# Substitutions in a minibinder against a bacterial PIN domain-containing protein

The target was a bacterial PIN domain-containing protein.

Target sequence: MALKLLVDTNIIIYHANGDQTLSNYLDKNHIHVSVFSEMELLSYSKITVQEEILLKEYLNAVTIIGFTDQLKNRAIELRRKFNLKLLDAIIAATSLEYGYTFFTADEDFRKIDNFDFVLYKR

Starting binder sequence: QPYLEIYGSVGRYAHYKEDGKYILRNLETDETYEIEDEAVVIISRSSDAVFVRFRINGEIREIPLREIQ

Computed backbone of the complex, before any changes:
């Protein structure tokens, strides 16, 4: 049975570049990515052609999660309660609304009480 | 060596490889558990139980924490 995972931009970069430890944990599972993480990755002003091709190939193989009123309302609540950056609140709301297991390299998600997530330590 | 820290409503855990074995460590109690294979370790909560998910022989399993302490 494959797990339903949510990954953020740093995890995507590491995984797309062949991080073997992440591959052991992420491969064979259903990977989901917020459309806002997709936007963040592809909008980097100094992105190279090679990086863009690599990231687009990765993103074509995962499920992109769009924005909904339910995500909006949940993100508002989380941002207010835990003083989160807007994007972090949207990603946490996506994890909670869909029940995805969230993988991140960003320690700031520790700020959210009773939030189930996995922190990748390099 | 890279490793995972698992955060959840029932505690904090580390998952890593040590001496060829896969270890799950409760960071609050320092209790450890050996896992036979590489694992996707997720701490989940239901109304009555807390579970760890990991891969054994290519299959994902949920084991209540009480059974694996």

All structures and binding outcomes described here were computed rather than measured.

## 1. Glu38→Tyr

Binder loop residue Glu38, which lay against target Asn24 and hydrogen-bonded to it, was replaced with tyrosine. Predicted affinity was essentially unchanged, and the starting design remained the current lead. Tyr38 touched target Asn24 and Tyr25 without the hydrogen bond, so added ring packing may have offset the lost polar interaction.

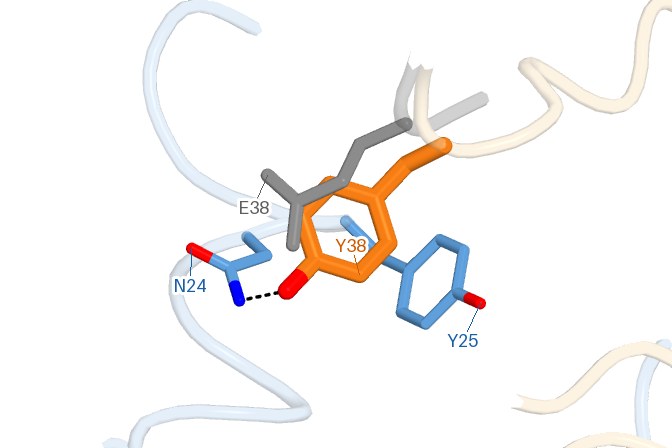
Glu38→Tyr beside target Asn24 and Tyr25, with the old side chain gray, the new one orange and target residues blue. Throughout, dashed lines are the polar contacts of just the one model drawn; the text follows the consensus of the predictions, so the two can differ.

## 2. Ile6→Ser and Ile42→Leu

Binder Ile6, in strand 1, grazed target Phe117 and Val118, while Ile42, in strand 5, rested on target Leu3 and Thr101. With both substituted, computed binding went down, and the candidate was dropped. No reliable pose emerged. Removing β-branched residues may have weakened the strands, although neither substitution was tested alone.

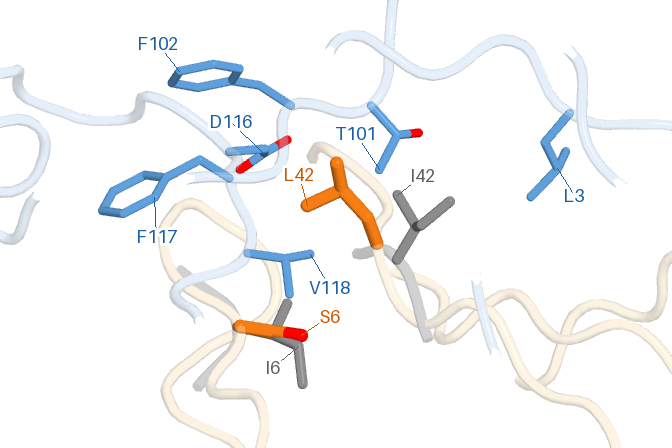
Ile6→Ser and Ile42→Leu, with target Leu3, Thr101, Phe117 and Val118.

## 3. Ser9→Val and His15→Tyr

Binder loop residue Ser9 contacted target Asn114 and made a backbone hydrogen bond to target Asp116. His15, in binder strand 2, packed against and hydrogen-bonded to target Tyr25. The pair of substitutions decreased predicted affinity sharply and was discarded. The complex could not be modelled confidently, so disruption of either polar contact was only a possible cause.

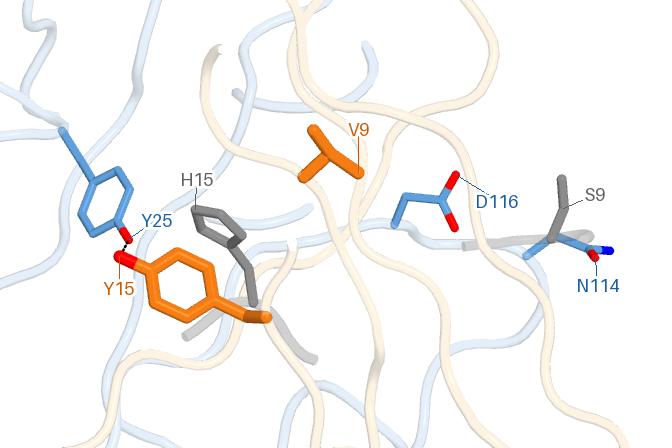
Ser9→Val and His15→Tyr, with target Tyr25, Asn114 and Asp116.

## 4. Tyr7→Val and Ile42→His

Tyr7, in binder strand 1, lay against target Arg110, Phe117 and Leu119, and its backbone hydrogen-bonded to that of Phe117. Binder Ile42 touched target Leu3 and Thr101. Computed binding went up, and this candidate became the current lead.

Val7 kept the backbone bond and packing with target Phe117, while His42 retained target Leu3. The pose shifted: binder Glu5 gained a salt bridge with target Arg110, and binder Ile43 and Val50 reached target Thr101 and Asp116, respectively. Binder Glu5 no longer packed against target Lys121, nor binder Val40 against target Tyr25. A compact, strand-favoring valine may have made room for the salt bridge, but the substitutions' contributions could not be separated.

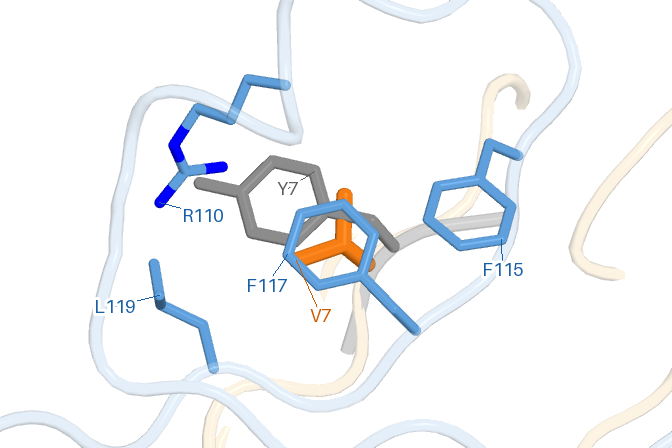
Tyr7→Val, with target Arg110, Phe115, Phe117 and Leu119.

## 5. Ser9→Tyr and Ile43→Thr

In the current lead, Ser9 only brushed target Asn114 and Asp116, whereas Ile43, in strand 5, sat against target Thr101, Asp116 and Phe117. A large decrease in predicted affinity ruled this candidate out, and its pose was uncertain. Threonine may have weakened a partly hydrophobic contact, or tyrosine may have crowded the loop.

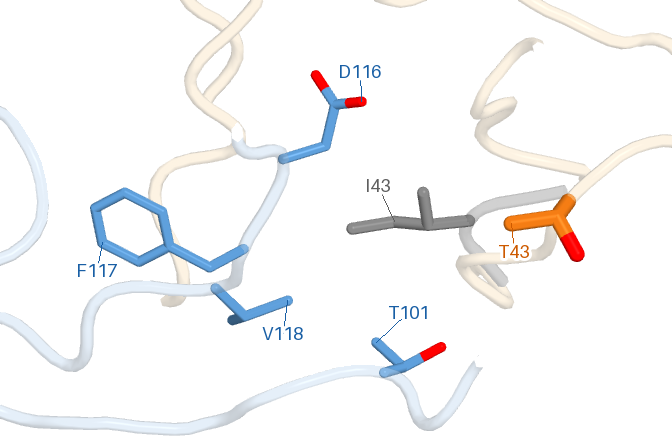
Ile43→Thr laid onto the earlier design's pose, with target Thr101, Asp116, Phe117 and Val118.

## 6. Glu5→Met

Glu5, in binder strand 1, formed the salt bridge with target Arg110 and a hydrogen bond between its backbone and that of target Leu119. Computed binding went down with methionine, so glutamate stayed. Met5 preserved the backbone bond and packed against Leu119, suggesting that nonpolar contact did not make up for the lost charge pair.

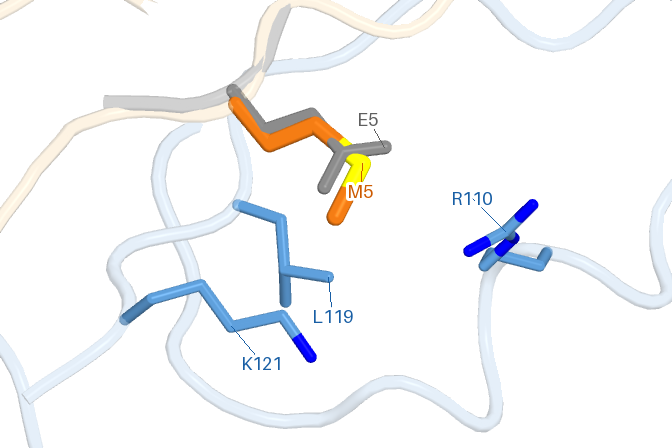
Glu5→Met, with target Arg110, Leu119 and Lys121.

## 7. Glu5→Asp

The same binder glutamate, partnered with target Arg110 and Leu119, was shortened to aspartate. Predicted affinity decreased, and the current lead was retained. There was no dependable pose to inspect. Charge alone appeared insufficient, perhaps because aspartate has less reach and is less suited to a β-strand.

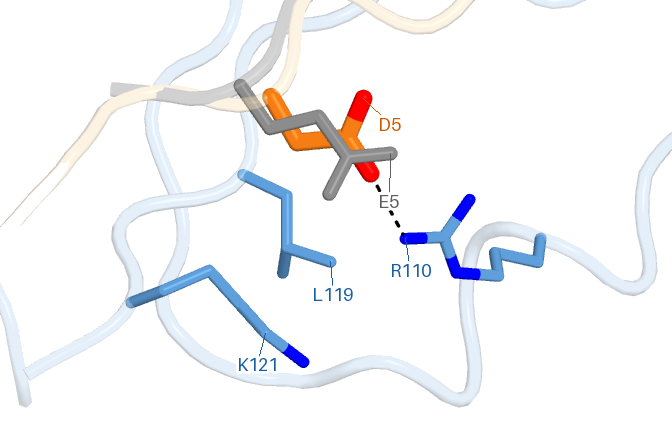
Glu5→Asp, with target Arg110, Leu119 and Lys121.

## 8. Val7→Glu and Arg12→Trp

Binder Val7 met target Phe117 through packing and backbone hydrogen bonding. Arg12, in binder strand 2, lay near the similarly charged target Arg110. Computed binding went down steeply, and neither substitution was kept. The binder could not be placed with confidence. Any relief of repulsion may have been outweighed by a carboxylate beside Phe117 or by the bulk of tryptophan.

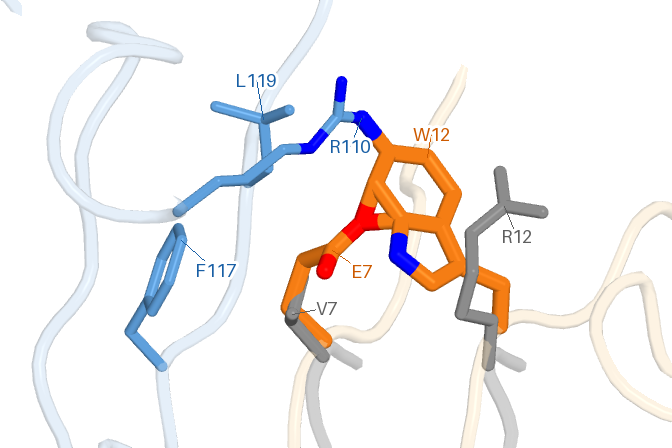
Val7→Glu and Arg12→Trp, with target Arg110, Phe117 and Leu119.

## 9. Val50→Ser

Val50, in binder strand 6, rested against target Asp116. Serine left predicted affinity about level, and the current lead stood. Ser50 made no persistent target contact, which suggested that the valine's contact contributed little in this design.

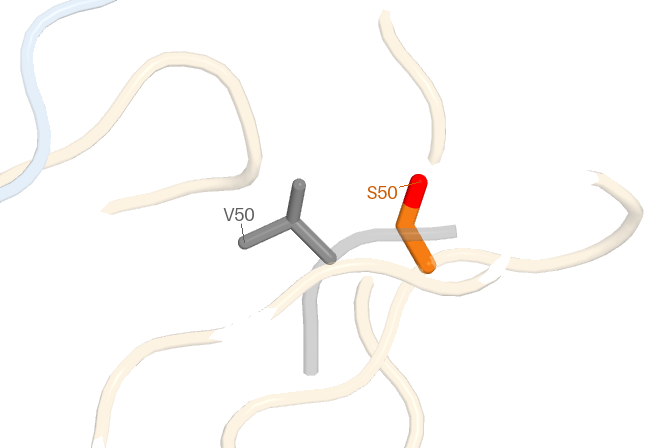
Val50→Ser, with the old binder laid onto the new pose and no target residue close enough to draw.

## 10. Val41→Trp

Binder loop residue Val41, which touched target Tyr25, was enlarged to tryptophan. Predicted affinity increased greatly, making this candidate the current lead.

Trp41 packed against target Tyr25 and Val118 and made a backbone hydrogen bond to Tyr25. Binder Leu4 gained contact with target Thr21, while binder His15 lost its packing and hydrogen bond with Tyr25, and binder Ile43 left target Thr101. The broad indole ring probably covered hydrophobic surface between the target's helix and strand that valine could not span.

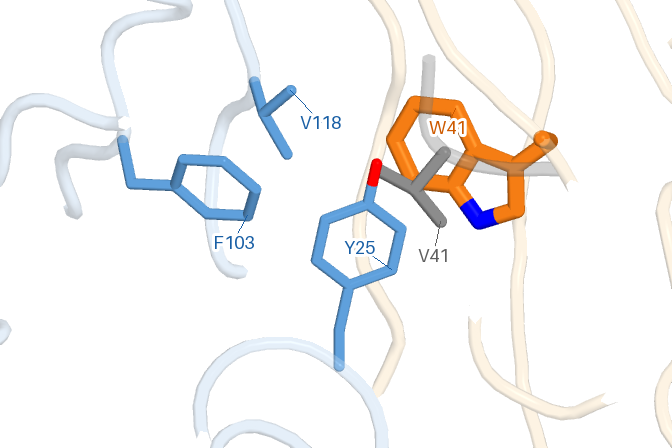
Val41→Trp, with target Tyr25, Phe103 and Val118.

## 11. Val50→Ser

Serine was introduced into the Trp41-containing lead, where binder Val50 only skimmed target Asp116. Computed binding went down markedly, and valine was retained. Ser50 hydrogen-bonded to Asp116, binder Ile43 gained packing against target Thr101 and Phe117, and binder Leu4 lost target Thr21. These contacts did not readily explain so large a loss, but the contrast with candidate 9 indicated that tolerance of a substitution depended on the surrounding design.

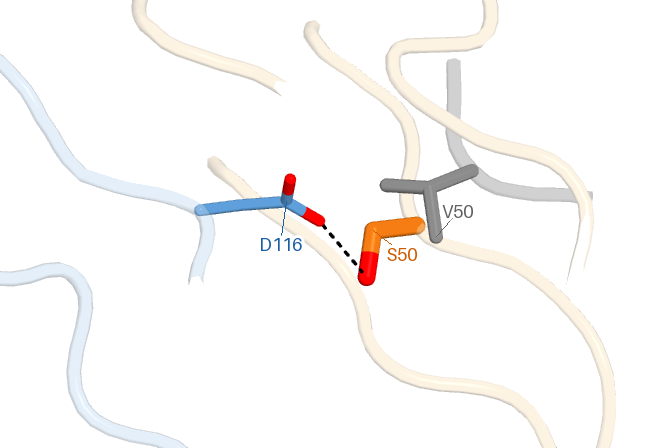
Val50→Ser beside target Asp116.

## 12. Ile6→Phe and Lys17→Glu

Binder Ile6 made marginal contact with target Phe117, as did Lys17, in binder strand 2, with target Asn24. Predicted affinity decreased substantially, and the pair was set aside.

Phe6 packed against target Val118, and Glu17 had no stable target partner. Binder Trp41 lost Val118 and its hydrogen bond to target Tyr25, and binder Leu4 lost target Thr21. Binder His15 returned to Tyr25, and binder Val50 to target Asp116. Phenylalanine may have displaced the tryptophan, although an effect of the charge reversal could not be excluded.

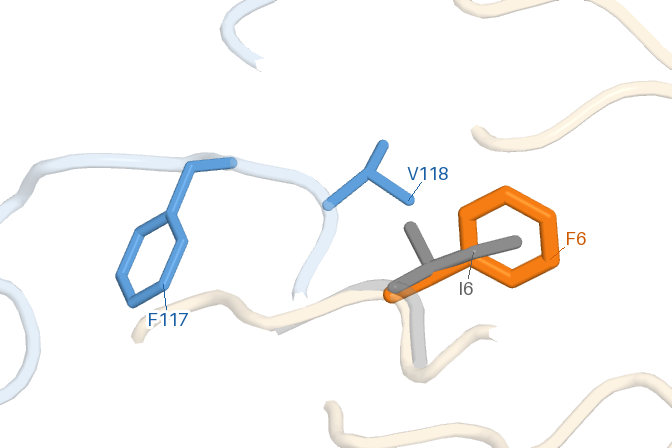
Ile6→Phe, with target Phe117 and Val118.

## 13. Arg66→Gln

Arg66, in binder strand 7, lay against target Asn114 and Asp116 and formed a salt bridge with the latter. Computed binding held roughly steady with glutamine, which was not carried forward. Gln66 kept the packing and hydrogen-bonded to Asp116 and to the backbone of target Asn114 and Phe115. Neutral hydrogen bonds apparently compensated for the salt bridge.

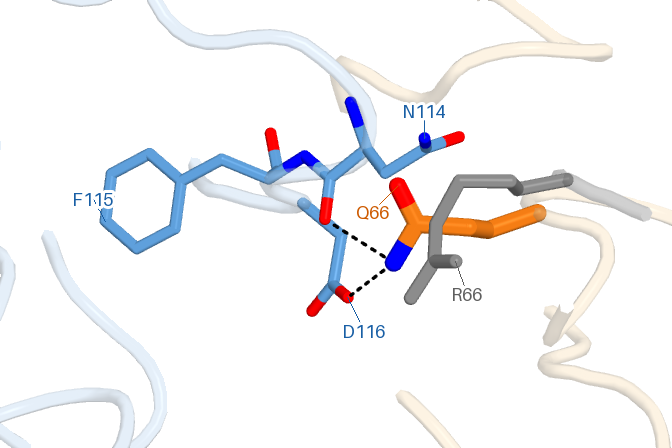
Arg66→Gln, with target Asn114, Phe115 and Asp116.

## 14. Ile6→Phe

Binder Ile6, lightly touching target Phe117, was changed to phenylalanine alone. The result was a large decrease in predicted affinity, leaving the current lead in place. No trustworthy pose was obtained, but this substitution evidently did not need Lys17→Glu to do harm. An aromatic ring may have been too bulky for a strand lying so close to the target.

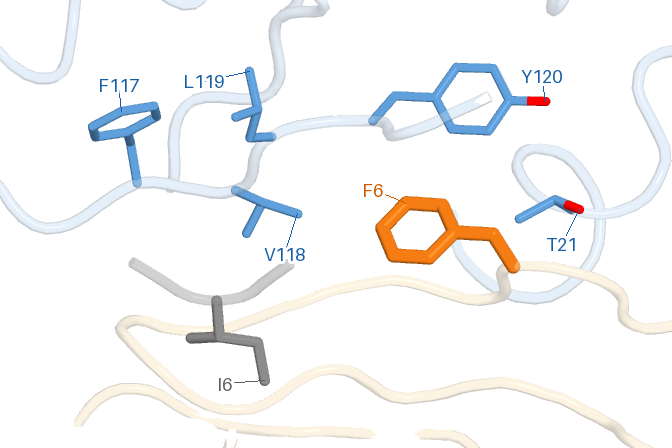
Ile6→Phe laid onto the earlier design's pose, with target Thr21, Phe117, Val118, Leu119 and Tyr120.

## 15. Ile68→Pro

Ile68, in a loop at the binder's C-terminus, had no consistent target contact. With proline, computed binding went down strongly, and the candidate was rejected.

Pro68 also lacked a steady partner. Binder Arg66 lost packing against target Asp116, and binder Leu4 against target Thr21. Meanwhile, binder Ile43 gained target Thr101 and Phe117, and binder Val50 gained Asp116. The effect was presumably indirect, with proline's restricted backbone perhaps disturbing the adjoining strand.

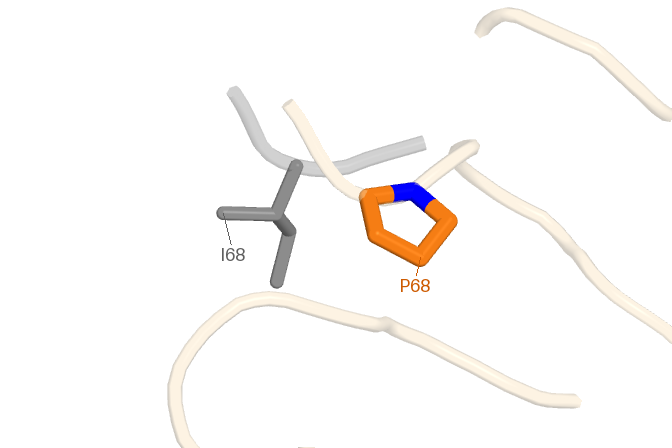
Ile68→Pro, with no target residue near enough to draw.

## 16. Ile6→Phe and Glu67→Leu

Binder Ile6 grazed target Phe117, while Glu67, in binder strand 7, made no lasting target contact. Together the substitutions greatly decreased predicted affinity and were not adopted. The binding mode was unresolved. Phenylalanine alone had caused a large loss, so leucine failed to rescue it, and its own effect remained unknown.

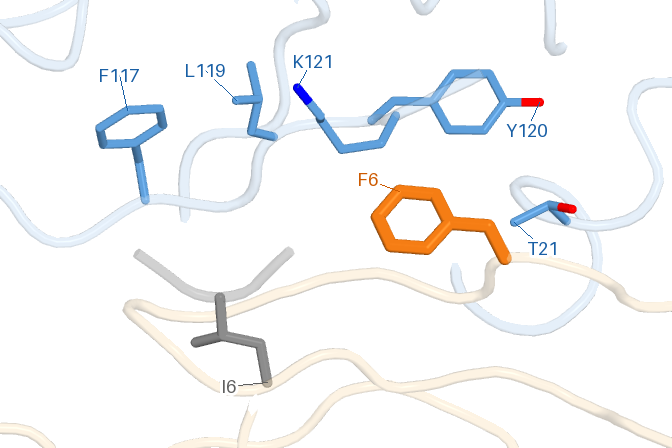
Ile6→Phe laid onto the earlier design's pose, with target Thr21, Phe117, Leu119, Tyr120 and Lys121.

## 17. Glu38→Arg and Ala39→Leu

Binder Glu38 contacted target Asn24 and Lys28, forming a salt bridge with the lysine, which its loop neighbor Ala39 also touched. Computed binding went far down, and the current lead was kept.

Arg38 only brushed target Tyr25 and Lys28, and Leu39 made glancing contacts with target Met1, Leu3, Tyr25 and Asn29. Binder Trp41 lost its hydrogen bond to Tyr25 as binder His15 re-engaged that residue, and binder Leu4 left target Thr21. Repulsion from Lys28, the larger leucine, or both may have shifted the loop.

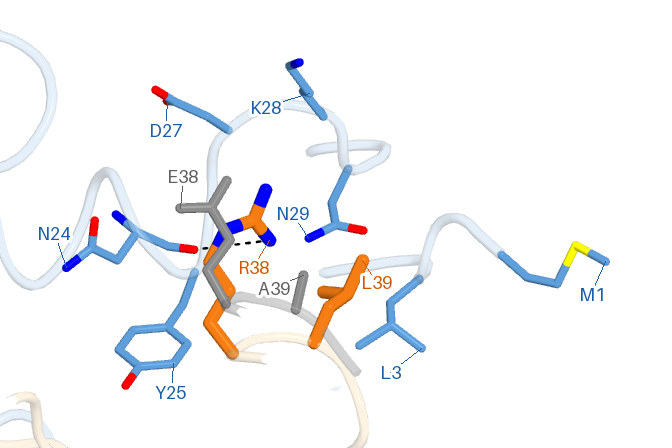
Glu38→Arg and Ala39→Leu, with target Met1, Leu3, Asn24, Tyr25, Lys28 and Asn29.

## 18. Lys21→Arg

Lys21, in binder strand 3, had no regular contact with the target. Predicted affinity was about the same with arginine, and lysine was retained. Arg21 preserved the charge and likewise found no steady partner. Binder Leu4 lost target Thr21 here too, so that loss alone probably did not explain the earlier large decreases.

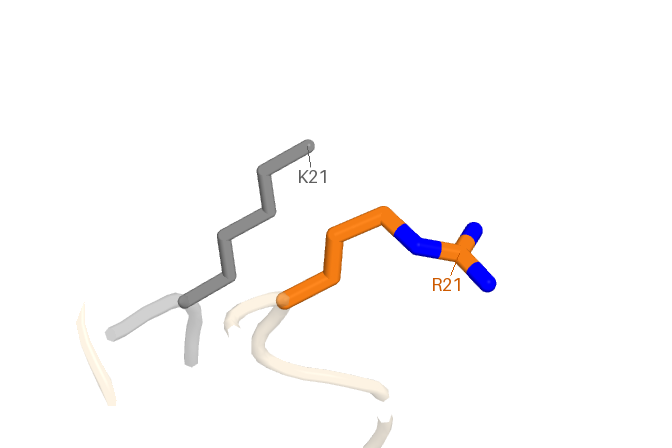
Lys21→Arg, with no target residue close enough to show.

## Final design and the target's preferences

Candidate 10 was the best overall. It carried Tyr7→Val, Val41→Trp and Ile42→His, had a confidently modelled interface, and far exceeded the starting design in predicted affinity.

Final binder sequence: QPYLEIVGSVGRYAHYKEDGKYILRNLETDETYEIEDEAVWHISRSSDAVFVRFRINGEIREIPLREIQ

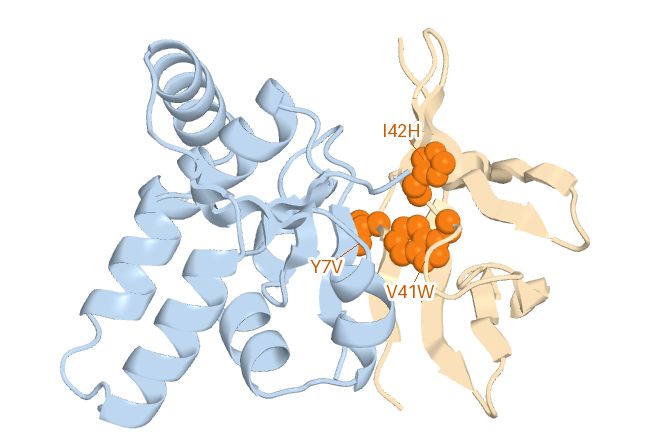
The final complex, with the target pale blue, the binder pale orange and side chains that differ from the start as orange spheres.

The predictions favored a binder whose first strand paired with the target's, with backbone hydrogen bonds joining binder Tyr3, Glu5 and Val7 to target Lys121, Leu119 and Phe117, respectively. Binder Leu4, never varied, supplied nonpolar packing against target Thr21, Tyr25, Phe103, Val118 and Tyr120. The clearest side-chain preferences were a large aromatic at binder position 41, spanning target Tyr25 and Val118, and an acid of glutamate's length at position 5, facing target Arg110. Binder Val7 and His42 were favored as a pair.

Polar contacts at the edges allowed more choice. Binder position 66 accepted arginine or glutamine as a hydrogen-bond donor to target Asp116. Binder Glu38 complemented target Lys28, although tyrosine was tolerated there in the starting design.

The predictions disfavored phenylalanine at binder position 6, methionine or aspartate at 5, proline at 68 and, once Trp41 was present, serine at 50. Hydrophobic or aromatic replacements of binder Ser9, an acid at position 7 and arginine at 38 were disfavored too, but were tested only alongside other substitutions. Binder positions 6, 50 and 68 showed that a residue with little target contact could still matter greatly to computed binding.